# Nanobody substitutions against a RelE/ParE family toxin

The target is a Collinsella toxin of the RelE/ParE family, from a type II toxin-antitoxin system. The site combines a helical surface with neighbouring strands and offers both hydrophobic and charged side chains.

Target sequence: MTYRIRVVPALTERLGEITTYIRDDLGLPKSASMLYDDLEAKFAVIEEFPRAYMVDKDASRAIGEEIRGVSIRSFKLLYWIDDAEQTVLAFAILFRGEDPKALSKNTFLL

Starting nanobody, the binder: DVQLQASGGGSVQAGGSLRLSCVASQNIVIFYEMGWYRQVPGSQRERVALIRFRRTDYAGSVEGRFTISRDNAKNSIYLQMNNLKPEDSAVYYCRAEQWDTYWGQGTQVTVSS

Co-folded model of the target and the binder:
Amino acid sequence: MTYRIRVVPALTERLGEITTYIRDDLGLPKSASMLYDDLEAKFAVIEEFPRAYMVDKDASRAIGEEIRGVSIRSFKLLYWIDDAEQTVLAFAILFRGEDPKALSKNTFLL
Amino acid sequence: DVQLQASGGGSVQAGGSLRLSCVASQNIVIFYEMGWYRQVPGSQRERVALIRFRRTDYAGSVEGRFTISRDNAKNSIYLQMNNLKPEDSAVYYCRAEQWDTYWGQGTQVTVSS
């Protein structure tokens, strides 16, 4: 039984900016490709086992919901689980060590 | 707005191969459920192949002969069609879905005996 993963538009845009920066500005197309590969692998795990990755306590406190995080190379992807709809909402990606205090419930209400 | 451009259709004899391509106007193919559908006149569109992350799904009639793939860097998906049969003749459509569903224009595939 798999969950459907939905990605908020802001995350789609941010990931595009990150991969373009790595590939074009840094001149590291292999590193950008590896980011895509890692993301694919982690999403494949999440859709089968949405609770496979740990709760992010700081993000959960900032948002007021149970938020989980998974490492994607040097970043952390944040997501929320909606069991009633059997969906996972991926809504933010933070540079590792970045402070989640700017996050709020509006972050994943779209 | 997401725009999808499908290409690679054409005429081929039975047993031949074709490769369809679909390019998205935005950086979406890694995030969306992407796929190929086909339609013959007088019928509903039918699913041919879907891809979502590392999962693929095929209609039984094409399994083992068709392969869907994705190139995230090129924001594209492909359909490799091998051992084509006359019953594979149809207009093939690219589809992307997450919040909304988007369709490309069709590309005609004609397989002659």

Nothing here is tested in the laboratory: all structures and binding outcomes are computed. Numbering runs sequentially along each chain, without an antibody scheme. Each mutant is built from, and compared with, the working design, meaning the best so far.

## 1. W99F

Problem: Binder W99, in CDR3, rests against target R6, L89 and L110 and hydrogen-bonds to the target's V7 backbone. Would W99F change predicted binding?

Solution: Yes, it weakens, and no reliable pose emerges. Phenylalanine is smaller and lacks the indole NH that probably donates this bond. W99 stays.

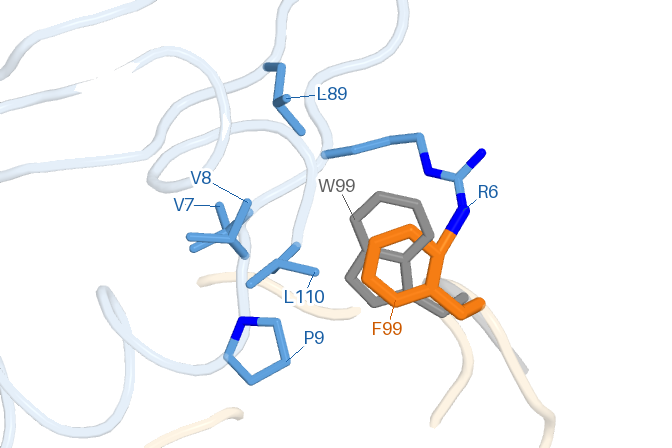
W99F near target R6, V7, L89 and L110, with the old side chain gray, the new one orange and target residues blue. Only one of the repeated predictions is pictured each time, with dashes for its possible hydrogen bonds; the discussion ignores those that don't recur across predictions.

## 2. I30V

Problem: Binder I30, in CDR1, touches target helix residues Y36, L39 and E40. Does I30V enhance predicted affinity?

Solution: No, it diminishes it, and the placement is uncertain. Valine, one carbon smaller, may cover the helix less well. I30 stays.

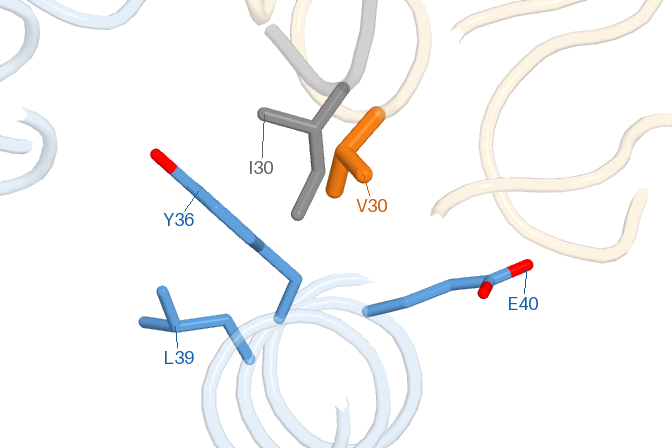
I30V beside target Y36, L39 and E40.

## 3. F53Y

Problem: Binder F53, in CDR2, lies against target I5, F43 and E47. Is the F53Y mutant expected to hold on as well?

Solution: Yes, and even better. Its partners are unchanged, so contacts alone do not explain the gain, though a hydroxyl may suit this hydrophobic patch's acidic rim. F53Y joins the working design.

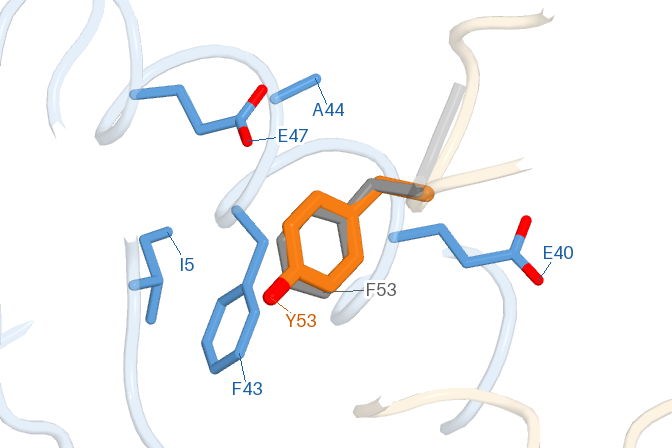
F53Y among target I5, F43 and E47.

## 4. Y53N

Problem: Binder Y53 now covers target I5, F43 and E47. Does Y53N make a better predicted binder?

Solution: No, a far poorer one, without a dependable pose. Small, polar asparagine probably cannot replace the ring's hydrophobic surface. Y53 stays.

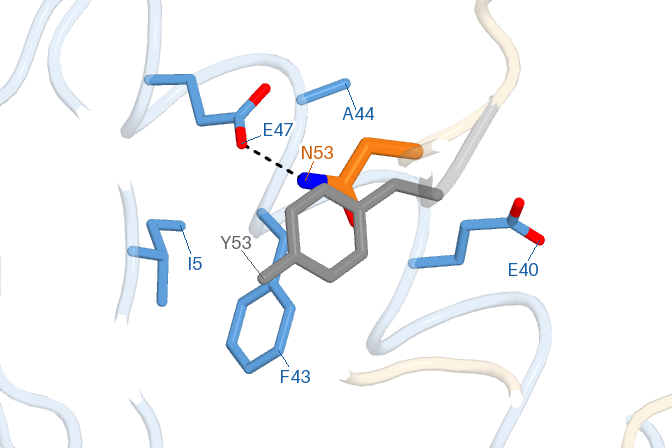
Y53N near target I5, F43 and E47.

## 5. W99F

Problem: With Y53 present, binder W99 contacts target R6, V7, L89 and L110 and keeps its hydrogen bond. Would W99F bind more weakly or more strongly here?

Solution: Far more weakly, the model predicts, again with no settled placement. Both backgrounds seem to need tryptophan's size or its donor. W99 stays.

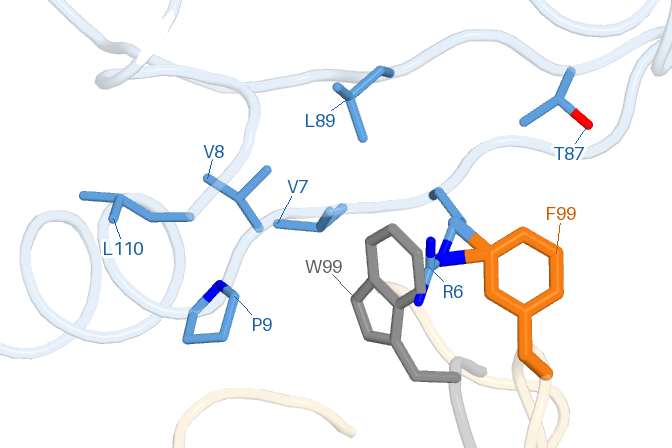
W99F near target R6, V7, L89 and L110.

## 6. Y53K

Problem: Binder Y53 meets target I5 and F43, and also acidic E47. Would Y53K alter predicted binding?

Solution: Yes, it becomes much weaker, and the pose is unresolved. Lysine could pair with glutamate, but its flexible chain probably replaces a flat ring poorly. Y53 stays.

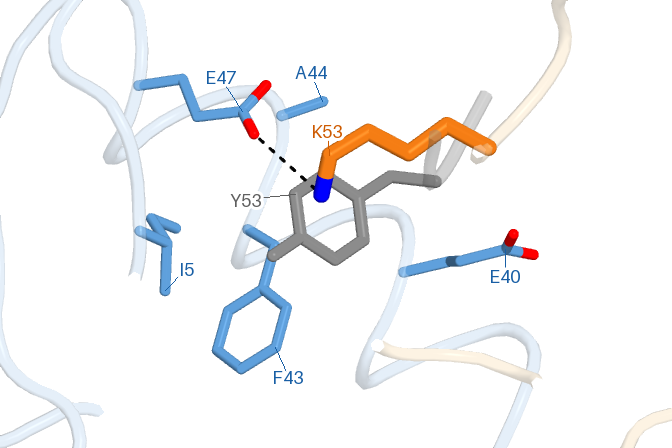
Y53K near target I5, F43 and E47.

## 7. F31N, Y53S and Q98K

Problem: Binder F31, in CDR1, contacts target V7, T12, L15, L39 and F43. Binder Y53 covers target I5, F43 and E47, while binder Q98, in CDR3, touches target R6 and V7 and hydrogen-bonds to R4 and V7. Do F31N, Y53S and Q98K together enhance predicted affinity?

Solution: No, it falls sharply, with no trustworthy pose. Removing aromatic rings and adding positive charge near target arginines could both hurt, but their effects cannot be separated. None is kept.

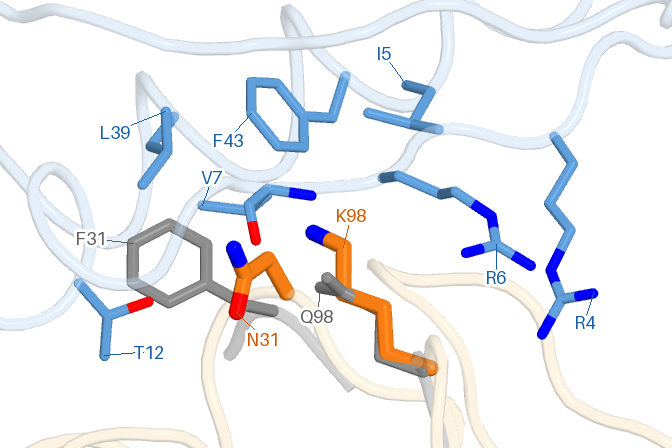
F31N and Q98K laid onto the earlier design's pose, near target R4, R6, V7, L39 and F43.

## 8. R55K

Problem: Binder R55, in CDR2, forms salt bridges with target E47 and E48. Does the R55K mutant hold on as well in the model?

Solution: No, less well. Lysine only grazes target E47, and binder R52 now sits near the like-charged target R4. Arginine's longer reach and broader charged group probably suit these glutamates better. R55 stays.

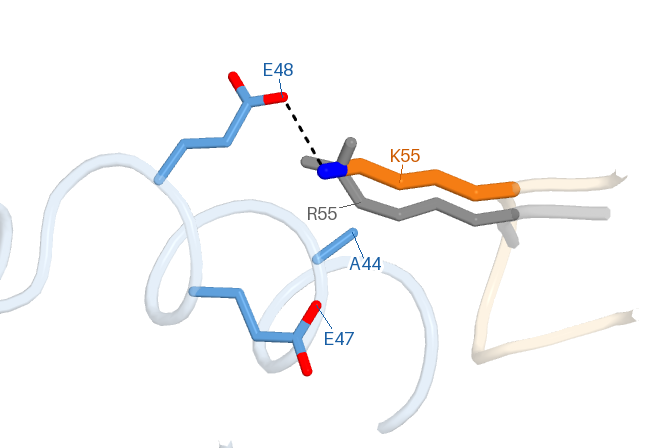
R55K beside target E47 and E48.

## 9. E97G

Problem: Binder E97, in CDR3, makes a salt bridge with target R4. Is the E97G mutant a better predicted binder?

Solution: No, it is much poorer and cannot be placed with confidence. Glycine removes the charge pair and may also loosen the loop. E97 stays.

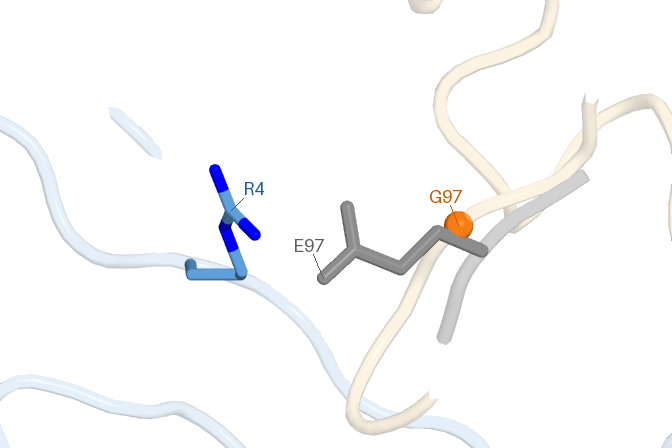
E97G beside target R4.

## 10. F31L

Problem: Binder F31 nestles among target V7, T12, L15, L39 and F43. Would F31L weaken or strengthen predicted binding?

Solution: Strengthen it. Leucine keeps these partners except L39. Binder I28 gains target L15 and binder W99 gains target V8 and P9, while binder N27 and I30 release target Y36, and I30 also leaves L39. A smaller hydrophobic side chain may let the loops settle differently. F31L is carried forward.

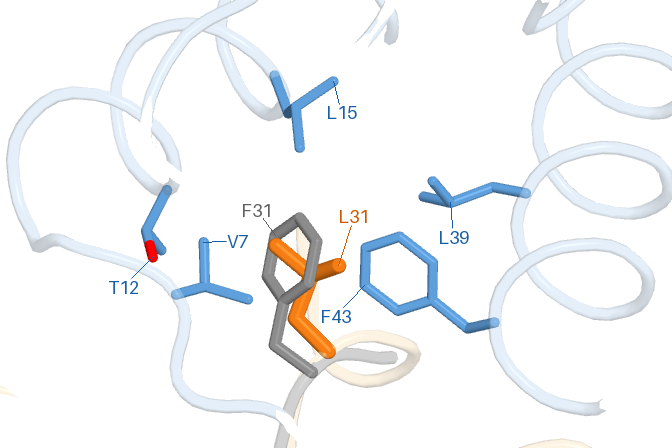
F31L among target V7, T12, L15, L39 and F43.

## 11. L31F, R54G and Q98T

Problem: Binder L31 touches target V7, T12, L15 and F43. Binder R54, in CDR2, lies against target A41 and salt-bridges to E40, while binder Q98 hydrogen-bonds to target R6 and V7. Would L31F, R54G and Q98T together change predicted binding?

Solution: Yes, it strengthens, and the pose shifts. Binder F31 has no lasting contact, G54 only brushes target A44 and E47, and T98 skims target R6 and V7. Binder N27 and V29 now meet target Y36, with V29 also reaching L39. Binder I28, I30 and R55 lose target L15, E40 and E47, respectively. The new fit may explain the gain, but no single substitution can be credited. All are carried forward.

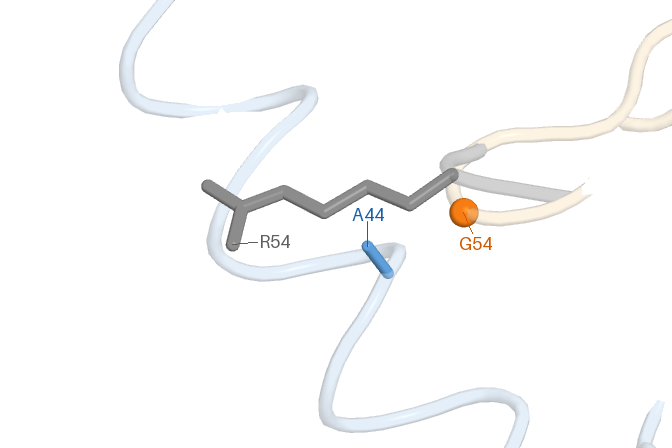
R54G near target A44, with the old binder laid onto the new pose.

## 12. Y32R

Problem: Binder Y32, in CDR1, lies against target strand residues R4 and I5. Does Y32R enhance computed affinity?

Solution: No, it greatly diminishes it. Arginine gains a salt bridge to target E47 but presses against positive R4. Binder R52, Y53 and W99 lose contacts with target T2, I5 and V7, respectively. Repulsion and lost packing probably outweigh the bridge. Y32 stays.

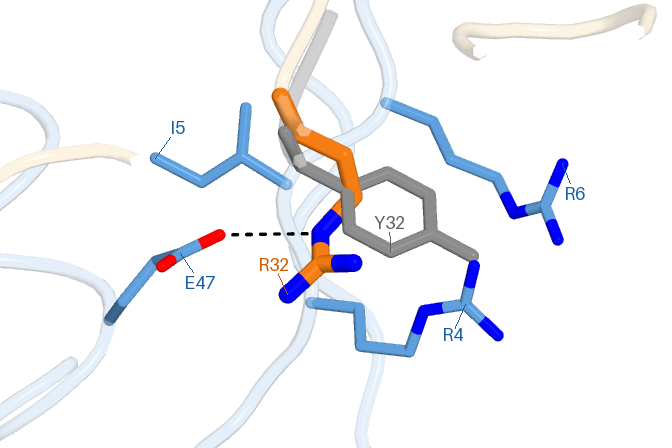
Y32R near target R4, I5 and E47.

## 13. Y53F

Problem: Binder Y53 now spans target I5, E40, F43, A44 and E47. Is the Y53F mutant predicted to hold on as well?

Solution: No, far less well. Phenylalanine keeps the hydrophobic partners but loses both glutamates, and binder W99 trades packing against target V7 for P9. The hydroxyl probably helps engage the acidic rim. Y53 stays.

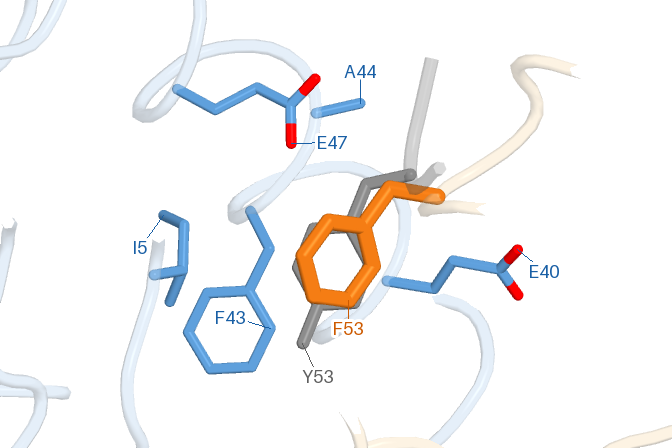
Y53F among target I5, E40, F43, A44 and E47.

## 14. V29I, Y53M and R55E

Problem: Binder V29, in CDR1, touches target Y36, L39, E40 and F43. Binder Y53 covers the patch around target F43, and binder R55 pairs with target E48. Do V29I, Y53M and R55E make a better predicted binder?

Solution: No, a far poorer one, with no convincing pose. Losing the ring and facing target E48 with another negative charge are plausible causes, though neither is isolated. None is kept.

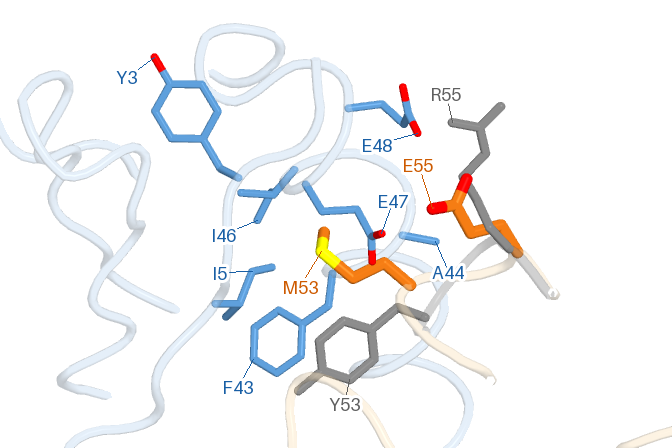
Y53M and R55E laid onto the earlier design's pose, near target I5, F43, E47 and E48.

## 15. D57E

Problem: Binder D57, in CDR2, has no persistent target contact. Would D57E bind more weakly or more strongly?

Solution: Probably neither, as the predictions are roughly equal. Glutamate keeps the charge and also stays clear of the target, which likely explains the tie. D57 stays.

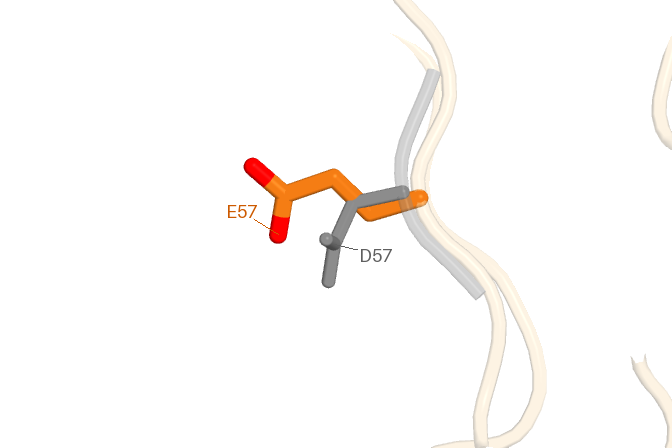
D57E, with no target residue close enough to draw.

## 16. G54K

Problem: Binder G54 sits lightly against target A44 and E47. Would G54K change predicted binding?

Solution: Yes, it weakens greatly. Lysine forms a salt bridge with target E48, but binder Y53 loses target E47. In this pose, a side chain here may disturb the neighbouring tyrosine. G54 stays.

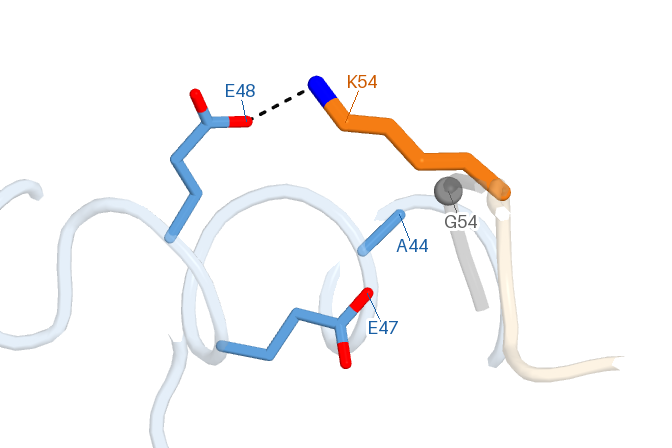
G54K near target A44, E47 and E48.

## 17. G54F

Problem: Binder G54 offers no side chain to nearby target A44 and E47. Does G54F enhance predicted affinity?

Solution: No, it drops steeply. The ring hardly reaches target A44. Binder T98 gains a backbone hydrogen bond to target R6, but binder N72 and W99 lose theirs to target D37 and V7. Although earlier poses accommodate arginine here, this one seems to need glycine's compactness or flexibility. G54 stays.

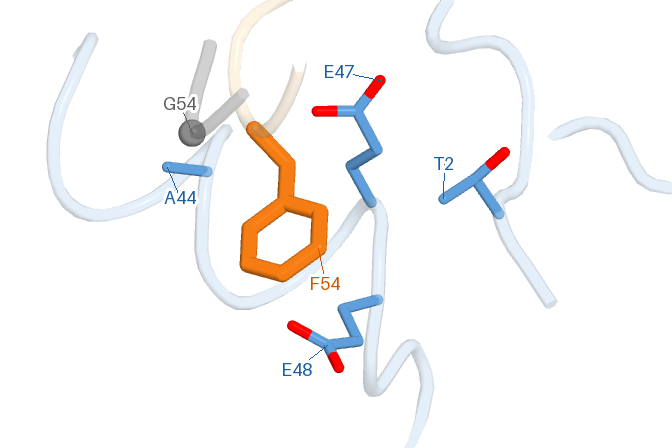
G54F near target A44, E47 and E48.

## What this target favors

The best design overall is mutant 11, which differs from the start by F53Y, R54G and Q98T. It is predicted to bind far better, with a confidently modelled interface.

Final sequence: DVQLQASGGGSVQAGGSLRLSCVASQNIVIFYEMGWYRQVPGSQRERVALIRYGRTDYAGSVEGRFTISRDNAKNSIYLQMNNLKPEDSAVYYCRAETWDTYWGQGTQVTVSS

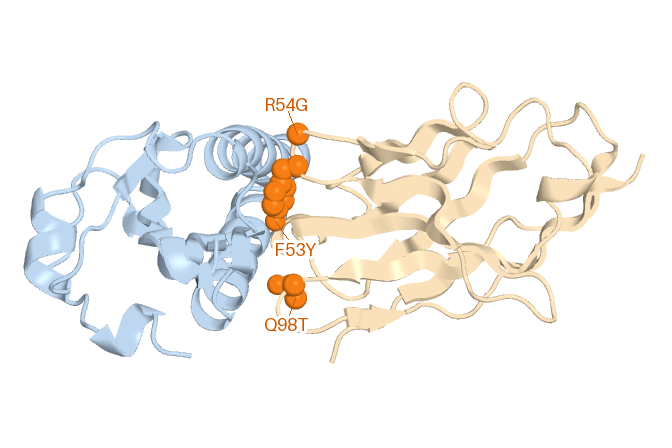
The final complex, with the target pale blue, the binder pale orange and side chains differing from the start as orange spheres.

The predictions favor aromatic anchors on the binder: tyrosine at 53 over the target's I5/F43 patch and its acidic rim, tyrosine at 32 against target R4 and I5, and tryptophan at 99 along target R6 to V8, L89 and L110, bonded to the V7 backbone. Hydrophobic binder V29 covers target Y36, L39 and F43, while I30 meets target V7 and T12.

Around these, the modelled interface pairs binder R55 and framework R70 with target E48 and E40. Binder N27 hydrogen-bonds to target Y36, R52 to T2, and N72 to D37 and E40. The predictions also favor keeping binder E97 and, in the final pose, glycine at 54.

They argue against shrinking binder 30 or 99, replacing Y53, swapping R55 for lysine, or placing positive charge beside target R4. A new salt bridge does not ensure better predicted binding when neighbouring contacts are lost.